A two-helix minibinder on a J domain-containing protein from Brassiceae

The surface this binder covers is a mostly helical face of a J domain-containing protein from Brassiceae; the sequence used may be only one domain of it. Aromatic and other nonpolar side chains make up much of the face, with lysines, an arginine and several acids among them, and nearby loops add a proline-rich edge. J domains are best known for working with Hsp70 chaperones. The binder has 65 residues: two helices joined by a short loop. Both the structures and the direction of every binding change described here are computer predictions, and none has been confirmed by measurement.

Target sequence: MSLPVSAMVFSENNVRVAEERYRRGNPKGALEVLHALTFVFPNTSTNHRKISQVYLAHQIHWRFINASSFTLHDVLGLPPFCSYQTARRQYMNIVAKLCPEKNKSVAAKLAFKIINATWMALYGPEEGSGVGNIERELGIMFQEDEPPHQSVREGKRPCVNIIDTDSDSD
Starting binder: MSKEELEKEFRKLRKESRKLKRKLFALLKSEEFNSKKVFKKFMKIFSEYDSVVQKAFAVADKLDS

Predicted structure:
Amino acid sequence: MSLPVSAMVFSENNVRVAEERYRRGNPKGALEVLHALTFVFPNTSTNHRKISQVYLAHQIHWRFINASSFTLHDVLGLPPFCSYQTARRQYMNIVAKLCPEKNKSVAAKLAFKIINATWMALYGPEEGSGVGNIERELGIMFQEDEPPHQSVREGKRPCVNIIDTDSDSD
Amino acid sequence: MSKEELEKEFRKLRKESRKLKRKLFALLKSEEFNSKKVFKKFMKIFSEYDSVVQKAFAVADKLDS
């Protein structure tokens, strides 16, 4: 069943509301609007697909800043255990959905940065990476209107810990 | 390859991966990251980075066996 033009306008207006909440420093409020909007349209519809891409960008940001509830794997939308090939396929799926050509969300650029920094923390050869290191590398901890808090999440890589690191020889 | 040769190869691959990582973060911080052209450039360099990292982990696996 095709949806009328009024449903398209409804969707666009509510996405605009969510994006404005995000711009004003209310990522939770933005996410709530988008989440509700994902239930308005059939899962197979173009409108659902477009909303889901915007929602994904906001979801990534939300999960990243809520480290008490979400792991770095959760930020990538990965199960607790998965193969590297599964993880890489998920990464490629996410970056395709955040591509500037497809995703015009105001949250998409930051979500893309978060995904890539998170990937490098989880699957890169460097040790000791975590949320705090990701935030410093991206320059996103300059928050004047939020109190500082410390999230404790481990981003360590199992294989690299075996290699001798008693000297930093480059 | 000997253990010593594998360790040298691993350090070389880590150094190369750090160089590529710096290039990727420079693109991520650019205000011009919105373009399709810059996005494609990012993904090409990411492909190179991932390849180097996978080679490094393969070497690390040989060192652990």
């Amino acid at each position: 069943m095709s949806l009328p033009v009024s449903a398209m306008v409804f969707s666009e207006n509510n996405v605009r509301v969510a994006e404005e909440r995000y711009r004003r420093g209310n990522p939770k409020g933005a996410l709530e609007v988008l989440h509700a909007l994902t239930f308005v349209f059939p899962n197979t519809s173009t409108n659902h697909r477009k909303i889901s891409q915007v929602y994904l960008a906001h979801q990534i940001h939300w999960r990243f800043i809520n480290a008490s509830s979400f792991t770095l794997h959760d930020v990538l939308g990965l199960p607790p255990f998965c193969s590297y090939q599964t993880a890489r396929r998920q990464y490629m799926n996410i970056v395709a959905k955040l591509c500037p050509e497809k995703n015009k969300s105001v949250a998409a650029k930051l979500a893309f940065k978060i995904i890539n920094a998170t990937w490098m923390a989880l699957y890169g050869p460097e040790e000791g990476s975590g949320v705090g290191n990701i935030e410093r590398e991206l320059g996103i901890m300059f928050q004047e209107d939020e109190p500082p808090h410390q999230s404790v999440r481990e981003g360590k890589r199992p294989c690299v810990n075996i290699i001798d690191t008693d000297s930093d020889s480059d | 390859m000997s253990k010593e040769e594998l360790e040298k190869e691993f350090r070389k691959l880590r150094k190369e991966s750090r160089k590529l990582k710096r290039k990727l973060f420079a693109l991520l911080k650019s205000e011009e990251f919105n373009s399709k052209k810059v996005f494609k450039k990012f993904m090409k360099i990411f492909s190179e980075y991932d390849s180097v990292v996978q080679k490094a982990f393969a070497v690390a696996d040989k060192l652990d066996s």

In the starting model, the binder's first helix sets Leu24, Phe25 and Leu28 against target residues Met120, Ala117, Leu138, Phe112 and Lys113. Its second helix brings Phe39, Phe42, Met43 and Phe46 to a stretch running from Cys99 and Pro100 through Phe112 and Asn116 to Met92 and Trp119. Charge pairs surround this core: binder Arg14 and Arg18 with target Glu126, Lys21 with Glu137, Lys36 with Glu101, and Asp50 with Arg88. This design is the first reference.

The first variant carries L28S + S30D + D64Q. In the reference, Leu28 on the first helix lies against target Phe112 and Lys113, Ser30 in the loop grazes Lys109, and Asp64 near the end of the second helix has no steady contact. With L28S + S30D + D64Q, the predicted affinity of the binder for the target falls sharply. The model no longer places the binder with confidence, so there are no new contacts to read. A likely reason is that serine is too small and polar to replace leucine beside Phe112, though the three changes are not separated. The starting design remains the reference.

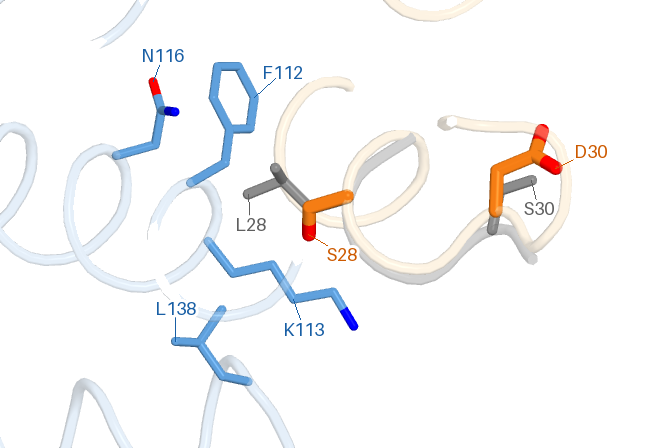
L28S and S30D, with the variant laid onto the earlier design's pose, near target residues Phe112, Lys113, Asn116 and Leu138; old side chains are gray, new ones orange and target residues blue. These views use one predicted model apiece and draw its polar contacts as dashes; the text follows the consensus of the predictions, so the two can differ.

The next variant combines F25L + L28Y + Q54Y. Phe25 sits on the first helix against target Ala117, Met120, Glu137 and Leu138; Leu28 is as before; Gln54, on the second helix, hydrogen-bonds to Tyr84 and lies against it. The predicted binding outcome for F25L + L28Y + Q54Y, with the reference as the point of comparison, is a large loss. Again the binder has no reliable placement. Tyrosine is bulkier than leucine and may not fit at position 28, but the loss could also come from either of the other changes. The reference is unchanged.

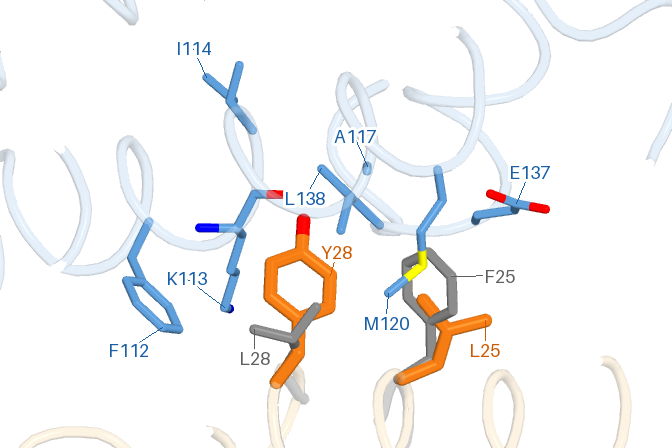
F25L and L28Y, with the variant laid onto the earlier design's pose, near target residues Phe112, Lys113, Ile114, Ala117, Met120, Glu137 and Leu138.

Another variant takes L28K + K36A + F42L. Besides Leu28, this touches Lys36, which forms a salt bridge with target Glu101, and Phe42, which lies against Phe112 and Asn116; both are on the second helix. If L28K + K36A + F42L is made, the binder is expected to bind the target much worse. No dependable pose comes back. Lysine at 28 would bring a positive charge close to target Lys113, a plausible source of repulsion, while K36A gives up a charge pair. Their shares cannot be told apart, and the starting design stays in place.

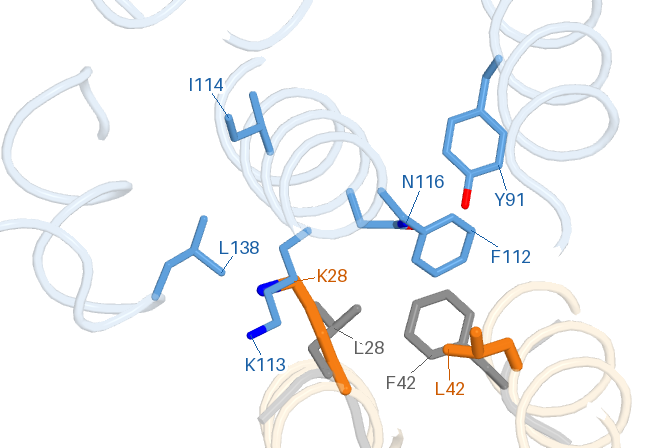
L28K and F42L, with the variant laid onto the earlier design's pose, near target residues Tyr91, Phe112, Lys113, Ile114, Asn116 and Leu138.

L28A is a single change, so it tests Leu28 and its contacts with Phe112 and Lys113 directly. Relative to the reference, L28A makes the modelled interaction with the target much weaker. The binder's position is once more uncertain. Alanine is nonpolar like leucine but much smaller, so the likely problem is lost bulk against Phe112. The reference does not move.

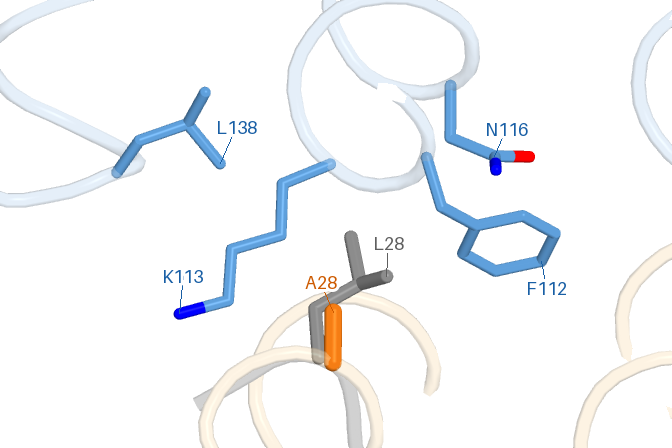
L28A, with the variant laid onto the earlier design's pose, near target residues Phe112, Lys113, Asn116 and Leu138.

K21Q + F25Y + D64N comes next. Lys21, on the first helix, touches target Met120 and pairs with Glu137; Phe25 covers Ala117, Met120, Glu137 and Leu138; Asp64 has no steady contact. It is through K21Q + F25Y + D64N that the binder is modified, and its predicted affinity for the target rises. Gln21 keeps Met120 but loses the salt bridge, and Tyr25 keeps all its partners except Leu138. Arg14 also loses its salt bridge with Glu126. The contact list therefore does not explain the gain. Tyrosine does preserve an aromatic ring at position 25, but none of the three changes can be credited alone. This variant becomes the reference.

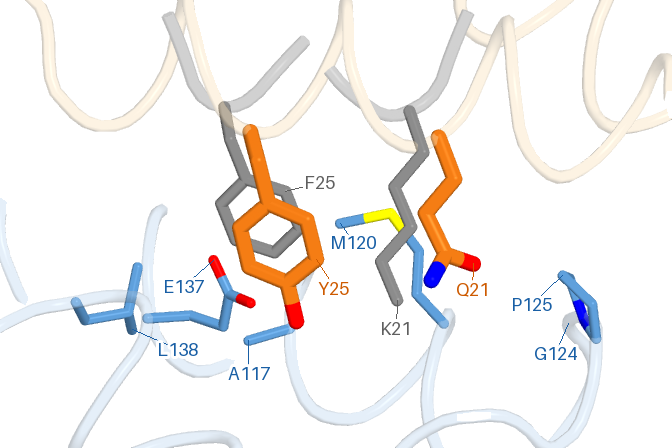
K21Q and F25Y near target residues Ala117, Met120, Gly124, Pro125, Glu137 and Leu138.

F42Y alters the second-helix phenylalanine that lies against target Phe112 and Asn116. With F42Y, the predicted affinity of the binder for the target stays about where it was. Tyr42 keeps both contacts and adds a hydrogen bond to Asn116. The ring seems to matter more than the added hydroxyl, whose new bond brings no visible benefit. The variant is not carried forward.

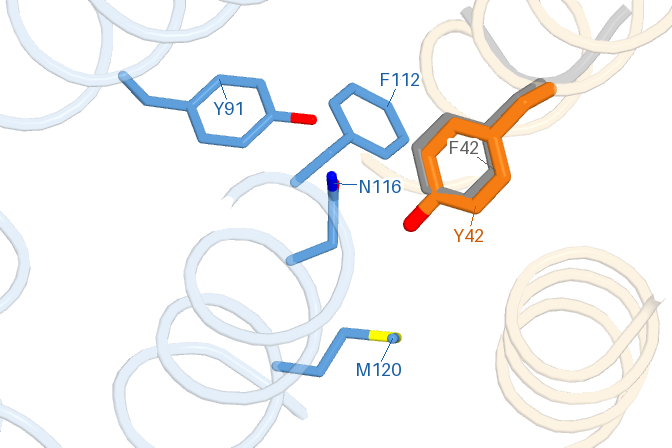
F42Y near target residues Tyr91, Phe112, Asn116 and Met120.

L28M returns to the first helix. In the current reference Leu28 touches target Phe112, Lys113 and Asn116, and its backbone hydrogen-bonds to Lys113. The predicted binding outcome for L28M, with the reference as the point of comparison, is a large loss. Met28 keeps the backbone bond, Lys113 and Asn116, and reaches Met120 and Leu138, but it no longer touches Phe112. Methionine is nonpolar too, so greasiness alone does not seem to be enough here; its longer, more flexible chain may suit the spot less well. The reference stands.

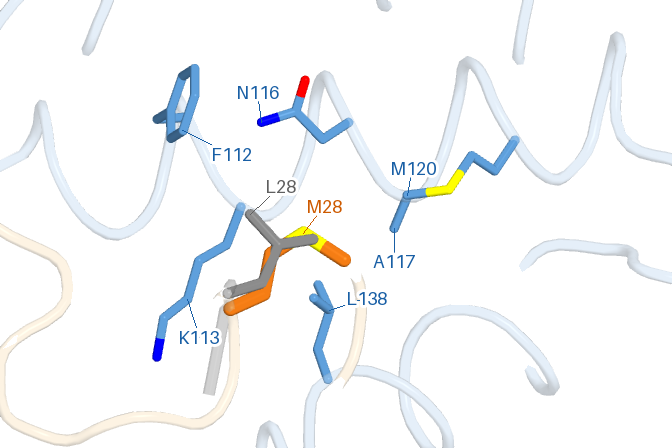
L28M near target residues Phe112, Lys113, Asn116, Ala117, Met120 and Leu138.

The following variant has R18K + F39V + Q54M. Arg18 on the first helix lies against target Pro125; Phe39 on the second helix lies against Cys99, Pro100 and Phe112; Gln54 touches Tyr84 and hydrogen-bonds to Gln85. If R18K + F39V + Q54M is made, the binder is expected to bind the target much worse. The model gives no trustworthy pose. Valine is far smaller than phenylalanine and has no ring to cover Pro100 and Phe112, which may be the main cost, but the other two changes could contribute. The reference is kept.

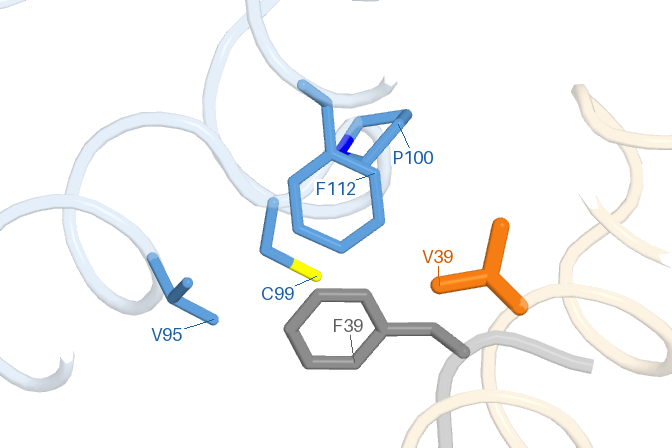
F39V near target residues Val95, Cys99, Pro100 and Phe112.

F33I changes the loop phenylalanine that touches target Lys109 and Phe112. Relative to the reference, F33I makes the modelled interaction with the target stronger. Ile33 holds the same two partners. Next to it, Asn34 gains contact with Pro100, while Lys36 no longer lies against Glu101. Isoleucine is smaller than phenylalanine but still nonpolar, and may simply fit the loop better; the contacts alone do not settle it. This variant replaces the reference.

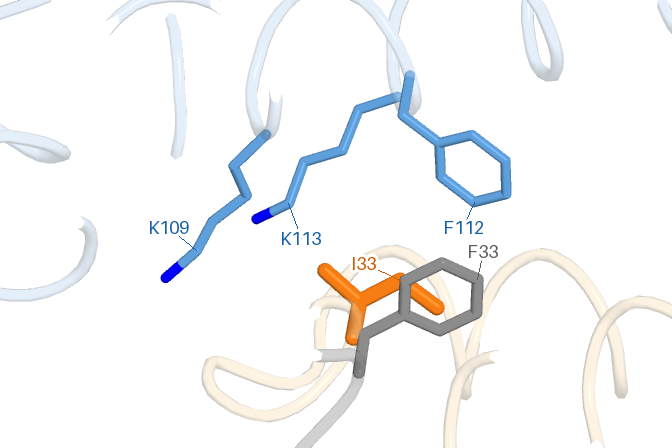
F33I near target residues Lys109, Phe112 and Lys113.

E31N + F46H + D50E spans the loop and the second helix. Glu31 pairs with target Lys109 and also hydrogen-bonds to it through its backbone; Phe46 covers Tyr91, Met92 and Trp119; Asp50 hydrogen-bonds to Tyr84 and forms a salt bridge with Arg88. It is through E31N + F46H + D50E that the binder is modified, and its predicted affinity for the target falls steeply. Asn31 keeps only the backbone bond. His46 hydrogen-bonds to Tyr91 but leaves Met92 and Trp119, and Glu50 bonds to Tyr84 and Trp119 but loses Arg88. Two salt bridges and much nonpolar contact are gone, a reasonable explanation for the set as a whole. The reference is unchanged.

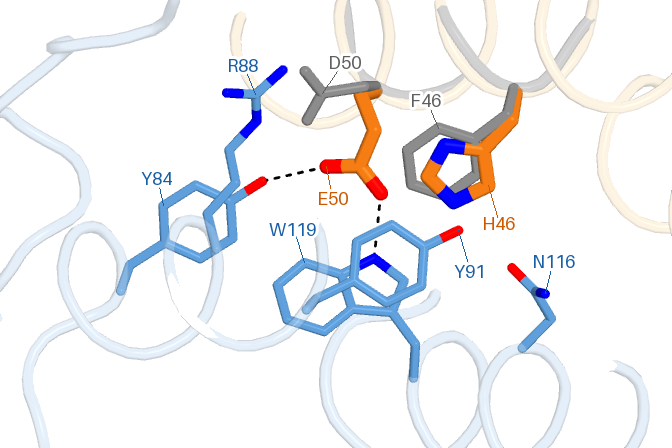
F46H and D50E, with the old binder laid onto the new pose, near target residues Tyr84, Arg88, Tyr91, Asn116 and Trp119.

L28M is tried again, now on the reference with Ile33, where Leu28 touches target Phe112, Lys113, Asn116 and Leu138 and keeps its backbone bond to Lys113. With L28M, the predicted affinity of the binder for the target falls, though less than on the earlier reference. The pose shifts, and Met28 keeps only Lys113 and Asn116. As before, contact with Phe112 is lost, which again suggests that methionine is a poor stand-in for leucine. The variant is set aside.

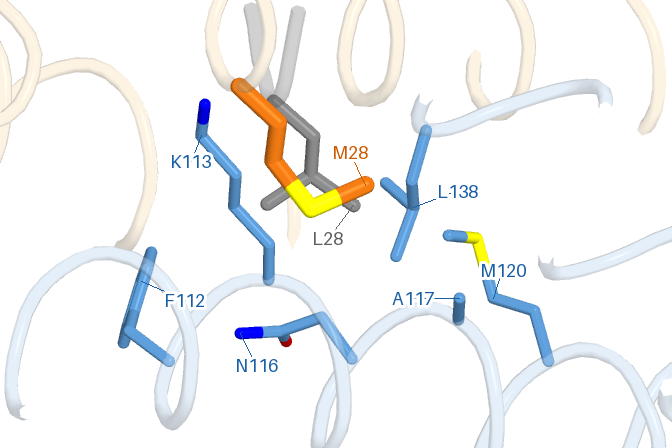
L28M near target residues Phe112, Lys113, Asn116, Ala117, Met120 and Leu138.

E32D shortens an acidic side chain in the loop that has no steady contact with the target. The predicted binding outcome for E32D, with the reference as the point of comparison, is a wash. Asp32 makes no steady contact either. The charge is the same and nothing on the target is near, so little change is to be expected. The reference stays.

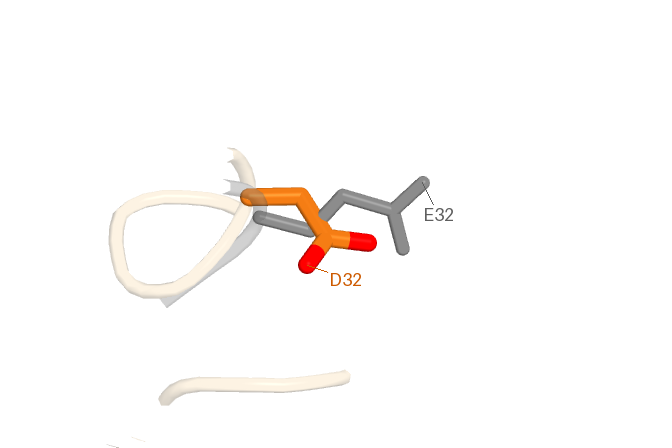
E32D, with no target residue close enough to be drawn.

F10Y sits on the first helix, where Phe10 has no steady contact with the target. If F10Y is made, the binder is expected to bind the target about equally well. Tyr10 makes no steady contact, and the only difference listed is that Gln21 no longer touches Pro125. A hydroxyl added away from the interface probably has little to act on. The reference is retained.

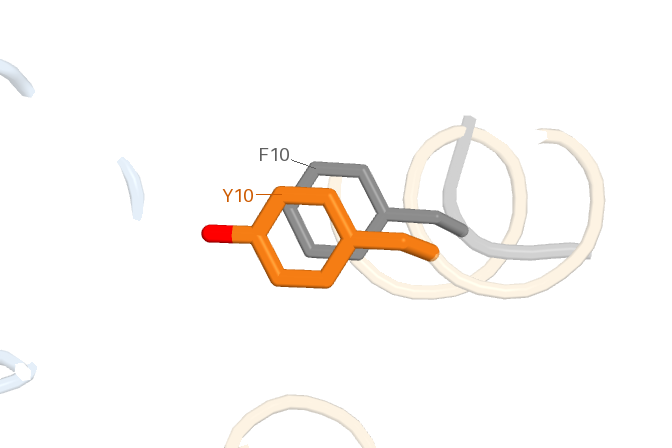
F10Y, with no target residue close enough to be drawn.

L28D puts an acid in place of the leucine that touches target Phe112, Lys113, Asn116 and Leu138. Relative to the reference, L28D makes the modelled interaction with the target much weaker. The binder's placement becomes unreliable. Although Lys113 is close by, a charged, shorter side chain probably pays too much for sitting among nonpolar neighbors. The reference holds.

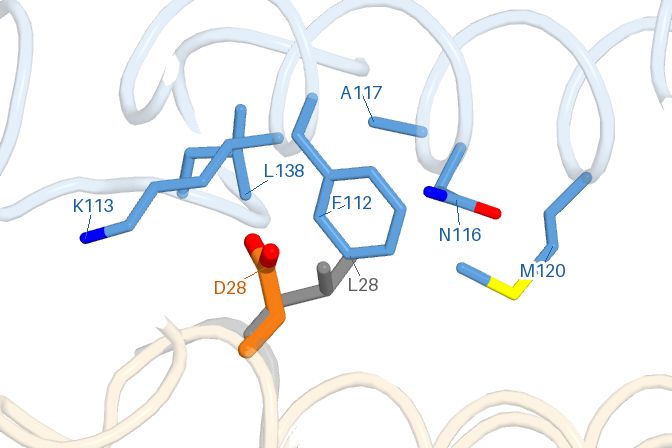
L28D, with the variant laid onto the earlier design's pose, near target residues Phe112, Lys113, Asn116, Ala117, Met120 and Leu138.

K3R + F10Y + S30N works around the margins. Lys3 and Phe10, both on the first helix, have no steady target contact, and Ser30 in the loop only grazes Lys113. It is through K3R + F10Y + S30N that the binder is modified, and its predicted affinity for the target holds roughly steady. None of the three new residues makes a steady contact, which fits the flat result. Nothing is carried forward.

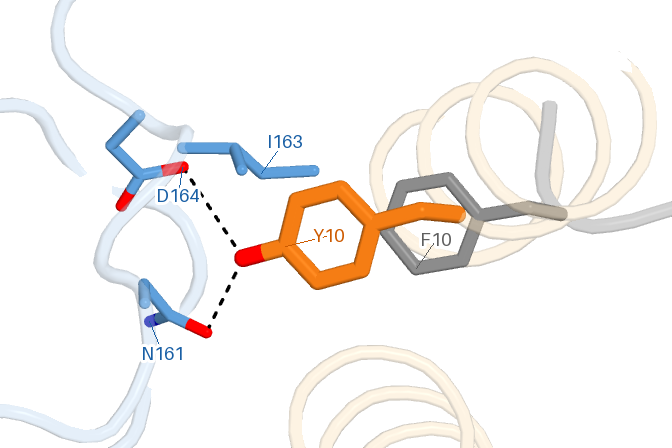
F10Y near target residues Asn161, Ile163 and Asp164.

R14F + F39Y + Y49K changes one residue on the first helix and two on the second. Arg14 lies against target Pro125 and hydrogen-bonds to its backbone; Phe39 covers Cys99, Pro100 and Phe112; Tyr49 lies against Met120. With R14F + F39Y + Y49K, the predicted affinity of the binder for the target falls a long way. The pose shifts. Phe14 touches Pro125, Asp164 and Asp166, Tyr39 keeps all its partners, and Lys49 leaves Met120 and only brushes Tyr123 and Gly124. Trading a ring for a charged chain beside Met120 may be costly, but the set does not isolate it. The reference remains.

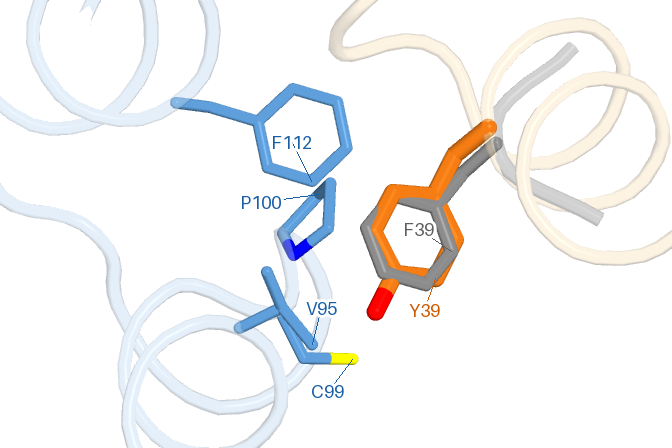
F39Y near target residues Val95, Cys99, Pro100 and Phe112.

Y25N + I33V + M43L alters three contact residues. Tyr25 covers target Ala117, Met120, Glu137 and Leu138; Ile33 touches Lys109 and Phe112; Met43, on the second helix, touches Val95 and Phe112. The predicted binding outcome for Y25N + I33V + M43L, with the reference as the point of comparison, is a large loss. Asn25 hydrogen-bonds to Glu137 but drops the three nonpolar partners, Val33 keeps both of its contacts, and Leu43 loses Phe112. The missing ring at position 25 is the likeliest cause, though not a proven one. The reference is unchanged.

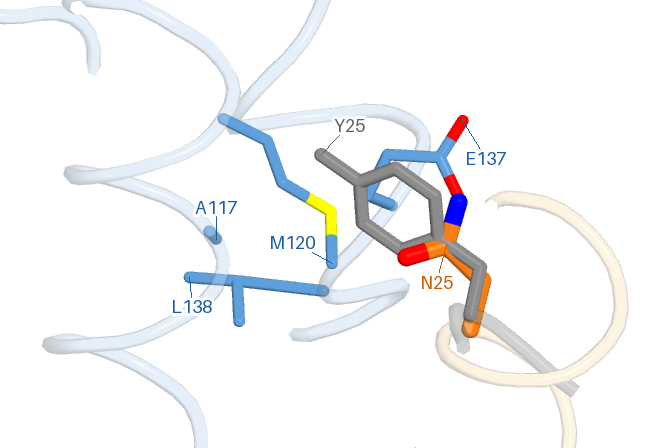
Y25N near target residues Ala117, Met120, Glu137 and Leu138.

S17L + Q21I + Y25D falls entirely on the first helix. Ser17 touches target Pro125, Gln21 touches Met120 and Pro125, and Tyr25 has the four partners just named. If S17L + Q21I + Y25D is made, the binder is expected to bind the target much worse. The pose shifts, Leu17 and Ile21 keep Pro125, and Asp25 has no steady contact at all. An acid placed near target Glu137 would probably be repelled, though the other two changes may add to the loss. The reference stays as it was.

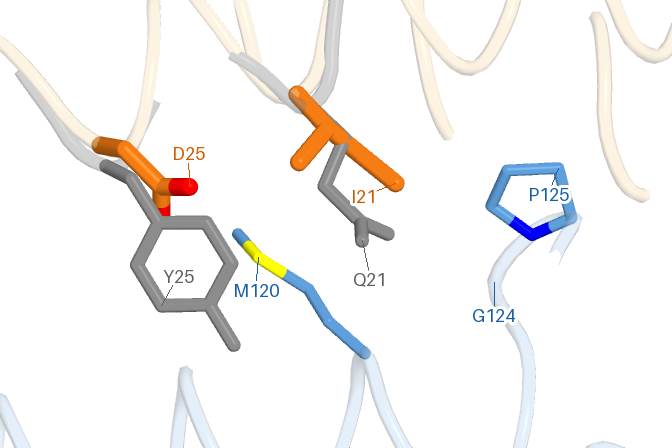
Q21I and Y25D, with the old binder laid onto the new pose, near target residues Met120, Gly124 and Pro125.

The best design overall is therefore the F33I variant, which also carries K21Q + F25Y + D64N. Its predicted affinity is far above that of the starting design, and its modelled interface is confident.

Final binder: MSKEELEKEFRKLRKESRKLQRKLYALLKSEEINSKKVFKKFMKIFSEYDSVVQKAFAVADKLNS

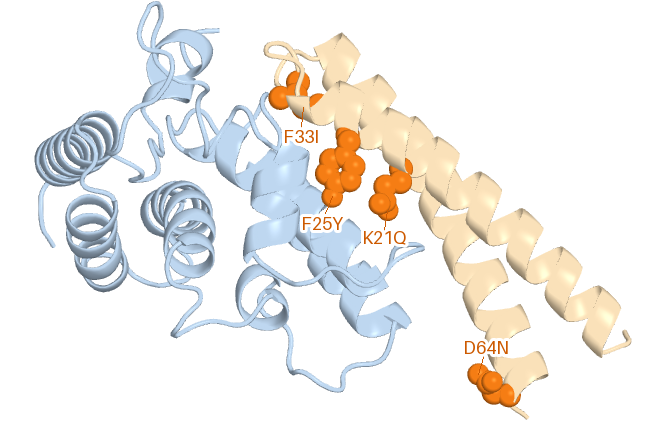
The whole final complex, with the target pale blue, the binder pale orange and the side chains that differ from the start shown as orange spheres.

What this target wants from a binder, as far as the predictions go, is a nonpolar core with well-placed charges around it. Position 28 is the most demanding: the predictions favor leucine against target Phe112 and Lys113. Alanine, methionine and aspartate each lose there on their own, and serine, tyrosine and lysine lose in company. Position 25 appears to want an aromatic ring over Ala117, Met120 and Leu138. Tyrosine belongs to a gaining set, while leucine, asparagine and aspartate appear only in losing ones. At 33, isoleucine is favored over phenylalanine, a result from a single change; valine is unresolved. At 42, phenylalanine and tyrosine are about equal.

Other positions are less certain because their changes came in groups. The predictions favor keeping Phe39, Met43, Phe46 and Tyr49 as nonpolar or aromatic cover, and keeping Glu31, Lys36 and Asp50 to pair with target Lys109, Glu101 and Arg88. The salt bridge from Lys21 to Glu137 seems dispensable, since it is absent from the best design. Away from the contacts, F10Y and E32D cost nothing noticeable, so such sites look free for other needs. What to avoid is a small, polar or charged side chain at 28, the loss of the ring at 25, and the assumption that one more hydrogen bond must help.